Client: Which surface does this minibinder cover? Its target is protoporphyrinogen IX dehydrogenase [quinone] from Pseudomonadota.

Target: MNNILILYSTTDGHTIKISQRIQLVLEKVGHEVKVLPIASADVNELHASDKIIIGASIRYGKHQKEVVDFVSEYKSLLEEKPSVFFSVSVVARKPNRNTPETNPYVKKFLSGISWKPDAIGIFAGKIDYPKYGVLDRTIIRLIMYMTKGPTDPNAVVEFTDWDKVESFGQMVGEM

Starting binder: QASEKRRKKLRKEFKAEIKKIAKTYSKKTIRRFFKILKDAIVELLKMIDFSEEIKKELRELYREVTKEEREYNKEERKR

The predicted pose of the binder on its target:
């Protein structure tokens, strides 16, 4: 039994759902899990944890600055414990983009930080055009057009492989 | 052929949407929109598994976006 902290940064709420599924998997085997927005975390939450999971979504080729800033500030604490990262993006729906070695956005993120996660999960996200503002919808439709994804402006498509998410959670529980 | 016709239709829709956005929103919003859109196309061009045909289409799209941005800036200078 461990105290496990999941910190998330999300653009559309899907990273929260992935975090909650990981929480469910870990709680089923007897761990105590807390899920927080990364902006709400402080050093006391990190000290209270045995393992740390940081999850972030990608929008427009970038993980959010708050994630970069957090892992830079707390590198030493993160590396004192088992600590892992997961990334959520629509591009990860593609088999040639769904590993740390093949996902260009995760490679860019890792090259820009000094924290070395003990493991990295790559998860496909969700397209939910009705939720987007007009500007975001247009840009996302362009990306989908060029990557042969859904372009119908009313489409709602979830690409997430939940078995992969659950396997990642199980792996963290066993670390 | 049916796939090419569908792609031409989508491209035409994108051009119309970009023009509409450029006429609808504030100066600050439009500048940010063009920057994000151009950056997204550049990131797509860096993907190594795209064919030269797709890369050619991306470069043409970038030129069209740049043209729309230039026309927007020209109209803003007249204000």
């Amino acid at each position: 039994m461990n105290n496990i902290l999941i910190l998330y940064s999300t653009t559309d709420g899907h990273t929260i759902k992935i975090s909650q599924r990981i929480q469910l998997v870990l709680e089923k085997v007897g761990h105590e899990v807390k899920v927080l927005p990364i902006a709400s975390a402080d050093v006391n939450e990190l000290h209270a944890s045995d393992k740390i999971i940081i999850g972030a979504s990608i929008r427009y080729g970038k993980h959010q600055k708050e994630v970069v800033d957090f892992v830079s500030e707390y590198k030493s604490l993160l590396e004192e414990k088992p600590s892992v990262f997961f990334s959520v993006s629509v591009v990860a729906r593609k088999p040639n983009r769904n590993t740390p070695e093949t996902n260009p956005y995760v490679k860019k993120f890792l090259s820009g930080i000094s924290w070395k996660p003990d493991a990295i999960g790559i998860f496909a996200g969700k397209i939910d055009y009705p939720k987007y503002g007009v500007l975001d919808r247009t840009i996302i439709r362009l990306i989908m057009y060029m990557t042969k994804g859904p372009t119908d402006p009313n489409a709602v498509v979830e690409f997430t492989d939940w078995d992969k998410v659950e396997s990642f959670g199980q792996m963290v529980g066993e670390m | 052929q049916a796939s090419e016709k569908r792609r031409k239709k989508l491209r035409k829709e994108f051009k119309a949407e970009i023009k509409k956005i450029a006429k609808t929103y504030s100066k600050k919003t439009i500048r940010r929109f063009f920057k994000i859109l151009k950056d997204a196309i550049v990131e797509l061009l860096k993907m190594i598994d795209f064919s030269e045909e797709i890369k050619k289409e991306l470069r043409e799209l970038y030129r069209e976006v740049t043209k729309e941005e230039r026309e927007y800036n020209k109209e803003e200078r007249k204000r």

Consultant: Mainly a greasy helical face, including the target's Leu135, Ile139, Leu142, Tyr145 and Met146, bordered by Arg137 and Arg141. All structures and binding effects here are computed, not measured. Each mutant is built on and compared with the reference, the best design so far.

Client: Hypothetically, would Glu17 to Gly, Glu57 to Asn and Arg77 to Ala make the binder worse or better?

Consultant: Far worse, by prediction. In the reference, Glu17 forms a salt bridge with target Arg137 and Glu57 hydrogen-bonds to target Tyr145, while Arg77 has no lasting contact. The mutant cannot be placed reliably. Lost polar contacts may contribute, as may glycine's tendency to loosen helices.

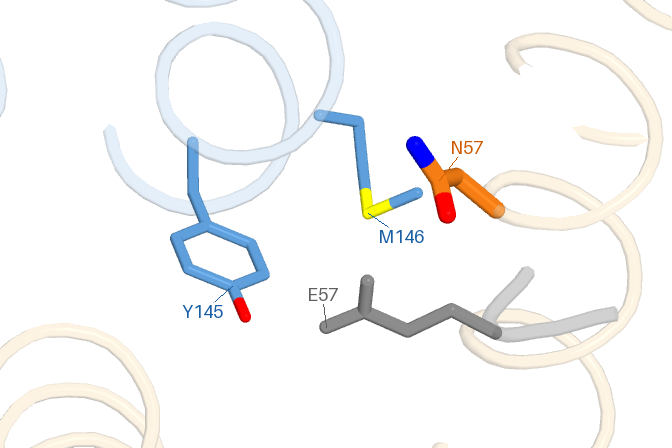
Glu57 to Asn beside target Tyr145 and Met146, with the old side chain gray, the new one orange and target residues blue. Each close-up shows one of several predicted models, with close polar atoms joined by dashes; the text follows the consensus of the predictions, so the two can differ.

Client: Do Arg7 to Met and Phe50 to Met leave predicted binding unchanged?

Consultant: No, it goes down. In the first helix, Met7 rests against target Tyr145 as arginine does, while loop position 50 loses a faint contact with target Thr147. These small differences do not clearly explain the drop.

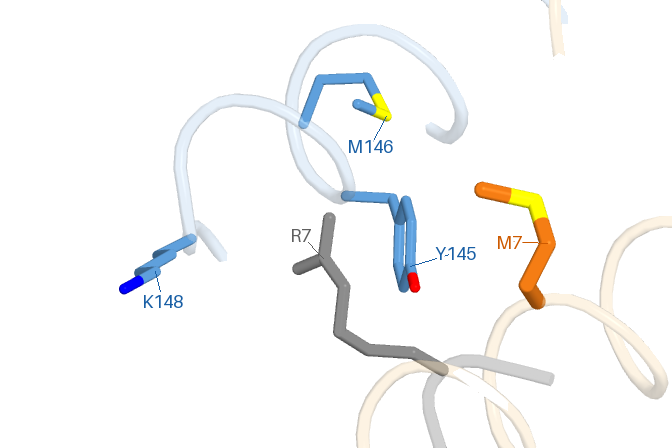
Arg7 to Met beside target Tyr145, Met146 and Lys148.

Client: Does the mutant with Glu17 to Ala, Phe33 to Tyr and Phe50 to Trp retain less modelled affinity than the reference?

Consultant: Yes, it retains less. Ala17 cannot pair with target Arg137, and Tyr33, in the second helix, keeps target Leu135 and Ile139 but loses Thr138. Trp50 sits more fully against target Thr147, apparently without compensating.

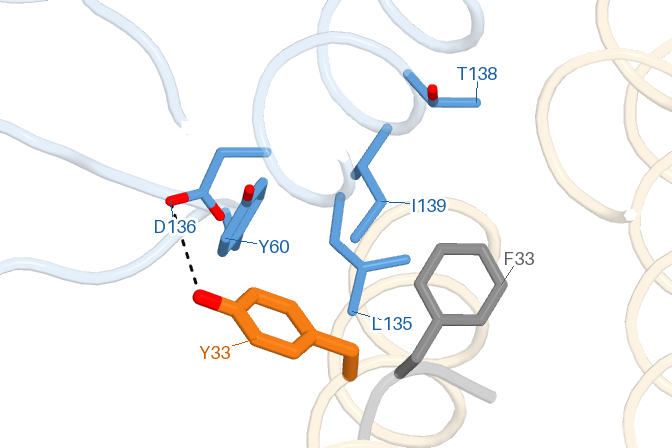
Phe33 to Tyr beside target Leu135, Thr138 and Ile139.

Client: Estimate whether Phe14 to Glu, Glu17 to Asp and Glu57 to Trp improve, impair or maintain binding.

Consultant: They likely impair it greatly, and no dependable bound arrangement emerges. The reference's Phe14 lies against target Arg141, Leu142 and Tyr145, so glutamate may bury a charge. Asp17 shortens the reach toward target Arg137, and Trp57 removes the carboxylate that bonds to Tyr145.

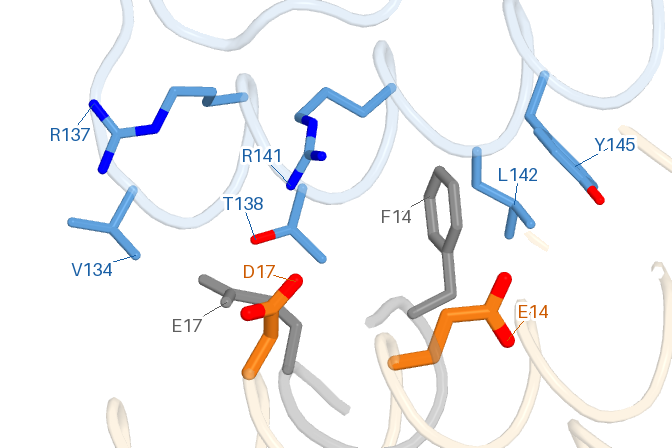
Phe14 to Glu and Glu17 to Asp beside target Arg137, Arg141, Leu142 and Tyr145.

Client: Do Phe14 to Gln, Ile48 to Leu and Phe50 to Leu weaken or strengthen the predicted grip?

Consultant: They weaken it. Gln14 keeps only target Leu142 of the ring's partners, suggesting poorer coverage of the helix. In the loop, Leu48 just grazes target Arg97, and Leu50 has no stable partner.

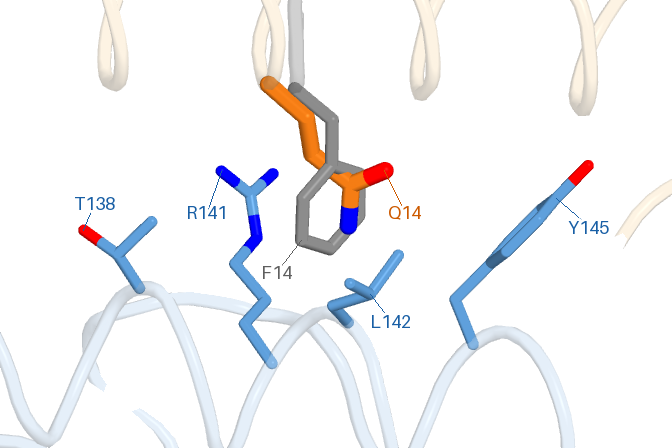
Phe14 to Gln beside target Arg141, Leu142 and Tyr145.

Client: Would Phe33 to Val with Ala40 to Val make binding worse or better?

Consultant: Worse, as modelled, with the binder's placement uncertain. In the reference, Phe33 spans target Leu135, Thr138 and Ile139, and Ala40 meets target Ile143. Valine has less reach than phenylalanine, and its branching near the backbone may suit neither helical position.

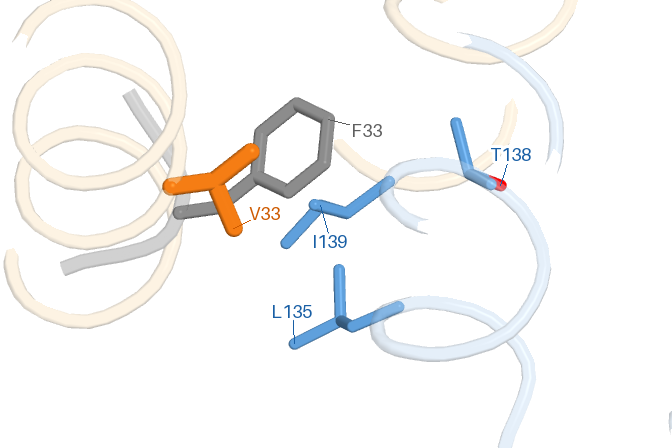
Phe33 to Val beside target Leu135, Thr138 and Ile139.

Client: Is computed binding unchanged by Arg7 to Tyr and Leu10 to Phe?

Consultant: No, it goes up, and this mutant becomes the reference. Both positions keep their contact with target Tyr145, while Phe10 also reaches target Arg141, Leu142 and Thr151. The broader ring plausibly covers more surface, though neither mutation is tested alone.

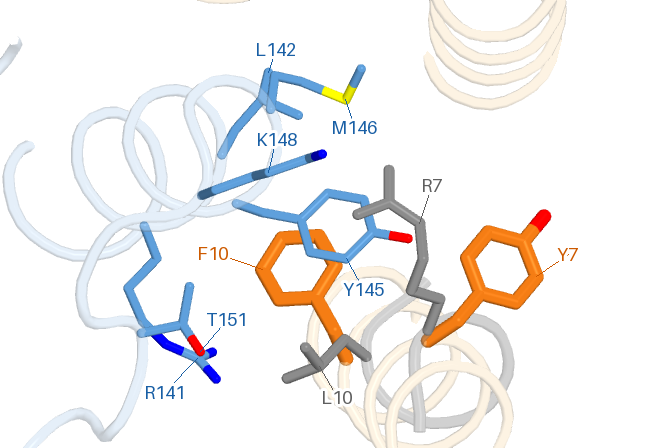
Leu10 to Phe and Arg7 to Tyr beside target Arg141, Leu142, Tyr145 and Thr151.

Client: With Ile21 to Ala, Lys27 to Ala and Asp49 to Glu, is less affinity expected?

Consultant: Yes, far less, and the complex has no trustworthy geometry. In the reference, Ile21 touches target Val134, Leu135 and Thr138, while Asp49 bonds to target Asn96 and Arg97. Lys27 makes no steady contact. Trimmed packing or a disturbed loop could each be responsible.

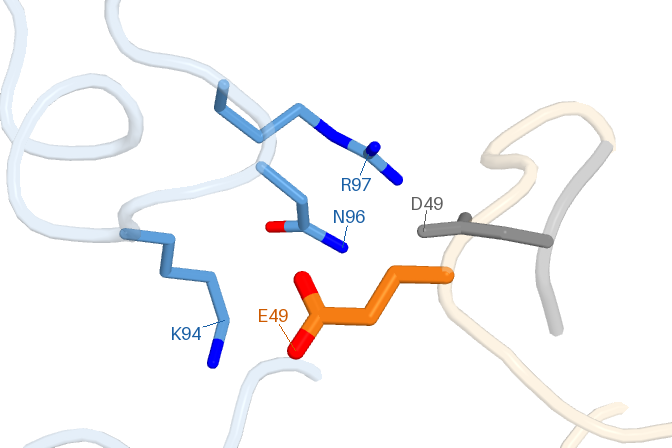
Asp49 to Glu, overlaid on the earlier design's pose, beside target Lys94, Asn96 and Arg97.

Client: What is your estimate for Glu13 to Arg, Leu44 to Phe and Glu57 to Leu?

Consultant: They likely impair binding. Arg13 replaces a salt bridge to target Arg141 with neighboring positive charges, and Leu57 gives up the hydrogen bond to target Tyr145. Phe44 extends beyond target Met146 to Ile143 and Thr147, but the polar losses may outweigh that.

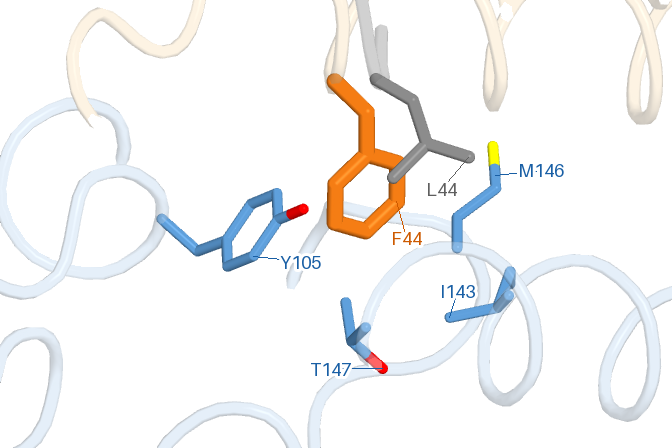
Leu44 to Phe beside target Ile143, Met146 and Thr147.

Client: Is the modelled grip weaker or stronger with Glu17 to Trp, Ile36 to Gln and Ile54 to Val?

Consultant: Much weaker, with no reliable bound structure. Trp17 cannot form the salt bridge to target Arg137, and Gln36 puts a polar amide where isoleucine meets target Tyr60 and Ile139. Both seem costlier than shortening Ile54, which only brushes target Met146.

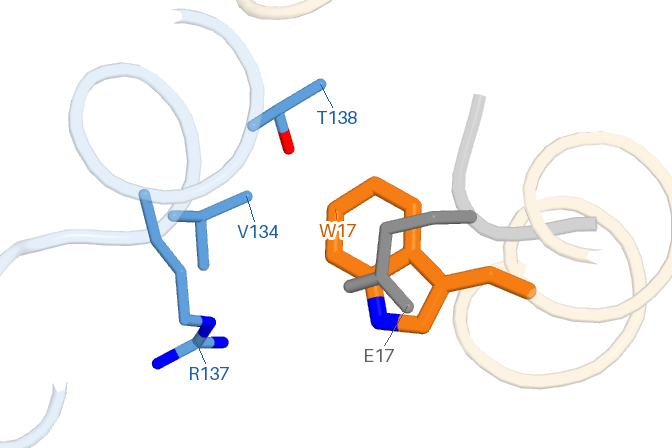
Glu17 to Trp beside target Val134, Arg137 and Thr138.

Client: Hypothetically, would Phe14 to His and Phe33 to Met make binding worse or better?

Consultant: Far worse, the prediction says. In this reference, Phe14 covers target Thr138 and Leu142, and Phe33 covers target Leu135, Thr138 and Ile139. A more polar ring and a flexible chain may support this version of the interface poorly, but the mutant's contacts are too uncertain to tell.

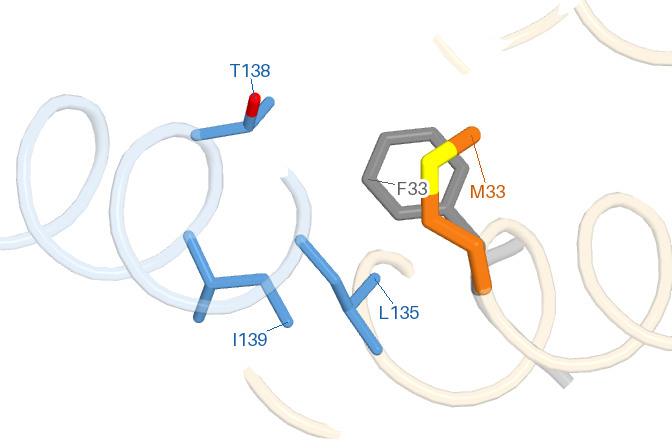
Phe33 to Met beside target Leu135, Thr138 and Ile139.

Client: Do Ile21 to Ser, Ile48 to Tyr and Ile54 to Glu leave binding unchanged?

Consultant: No, predicted binding rises, and all three carry forward. Where Ile48 has no steady partner, Tyr48 nestles against target Val91, Arg97, Pro104 and Thr147 and hydrogen-bonds to Tyr105. In the third helix, Glu54 adds a salt bridge to target Lys148. These gains presumably outweigh Ser21 shedding most of isoleucine's packing and Asp49 losing its bond to target Asn96.

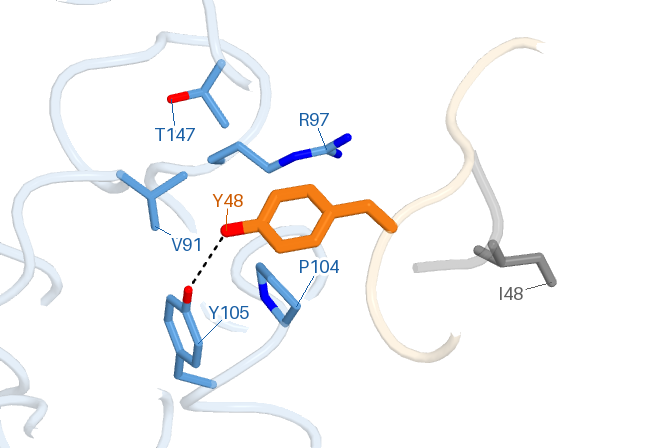
Ile48 to Tyr, with the old binder overlaid on the new pose, beside target Val91, Arg97, Pro104, Tyr105 and Thr147.

Client: Does the mutant with Phe14 to His, Lys20 to Glu and Met47 to Ile retain less computed affinity?

Consultant: Yes, far less. Ile47 keeps target Pro104 and Tyr105 but loses Lys108, and the binder's Tyr48 loses its hydrogen bond. Position 14 still meets target Thr138, and position 20 stays out of contact. Disruption around Tyr48 may contribute, though the contacts hardly explain so large a fall.

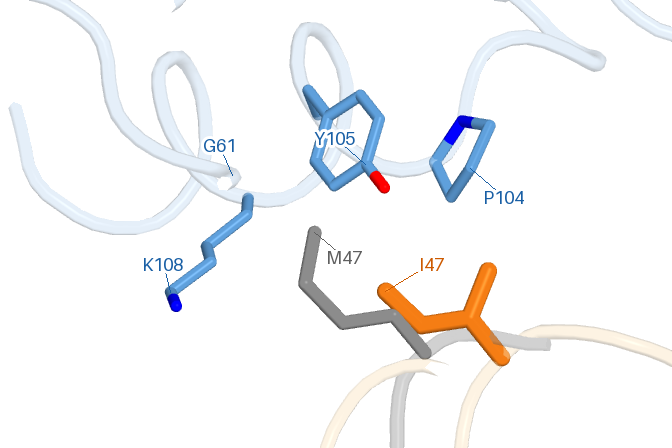
Met47 to Ile beside target Pro104, Tyr105 and Lys108.

Client: Estimate the effect of Ala40 to Leu, Leu44 to Ala and Thr66 to Ala.

Consultant: They likely improve binding, giving a new reference. Ala40 only skims target Ile139, whereas Leu40 reaches target Tyr60, Leu142 and Ile143. One turn along, Ala44 gives up those last two and meets target Met146. Bulk may fit better at 40 than at 44, though the mutations are not separated. Position 66 remains off the interface.

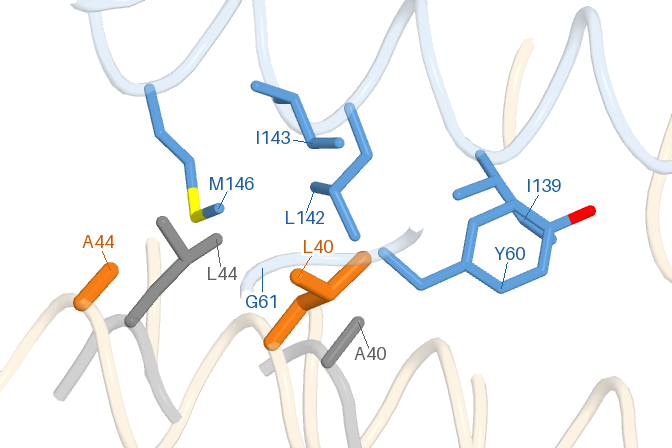
Ala40 to Leu and Leu44 to Ala beside target Tyr60, Leu142, Ile143 and Met146.

Client: Do Phe14 to His, Thr24 to Leu and Phe33 to Met weaken or strengthen the grip?

Consultant: Neither, the predicted grip is about the same, so the reference stays. His14 only grazes target Thr138 and Leu142, and Met33 loses Thr138. Meanwhile, Leu24 gains target Val134, and Glu17 gains a salt bridge to target Arg141. Those additions, or the mutations adopted since, may cushion the His14 and Met33 pair that fares so badly earlier.

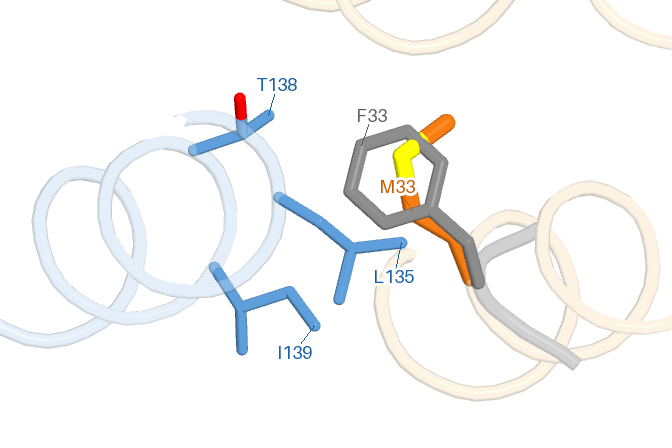
Phe33 to Met beside target Leu135, Thr138 and Ile139.

Client: Which design comes out best overall?

Consultant: The one carrying Tyr7, Phe10, Ser21, Leu40, Ala44, Tyr48, Glu54 and Ala66. It is predicted to bind far better than the start, with a confidently modelled interface.

Final binder: QASEKRYKKFRKEFKAEIKKSAKTYSKKTIRRFFKILKDLIVEALKMYDFSEEEKKELRELYREVAKEEREYNKEERKR

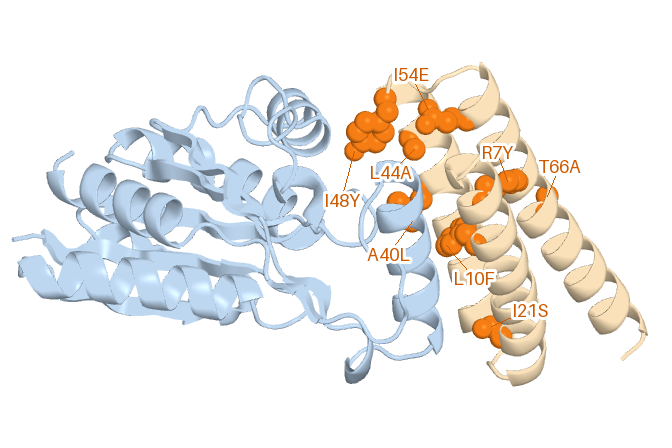
The final complex, with the target pale blue, the binder pale orange and side chains that differ from the start as orange spheres.

Client: What does this target want from a binder?

Consultant: The predictions favor broad hydrophobic cover of its helix: aromatics at binder positions 7 and 10 around target Tyr145, phenylalanines at 14 and 33, and aliphatic chains at 36 and 40, with Leu40 paired with a small residue at 44. The binder's Met47 and Tyr48 extend that cover to target Pro104 and Tyr105. Around the edge, they favor glutamates at 13, 17, 54 and 57, facing target Arg141, Arg137, Lys148 and Tyr145 respectively.

They argue against a positive charge at 13, replacing Glu17 or Glu57, and generally putting polar side chains at 14 or 36. Because the mutations come in groups, each preference is an inference, and tolerance can depend on the rest of the interface.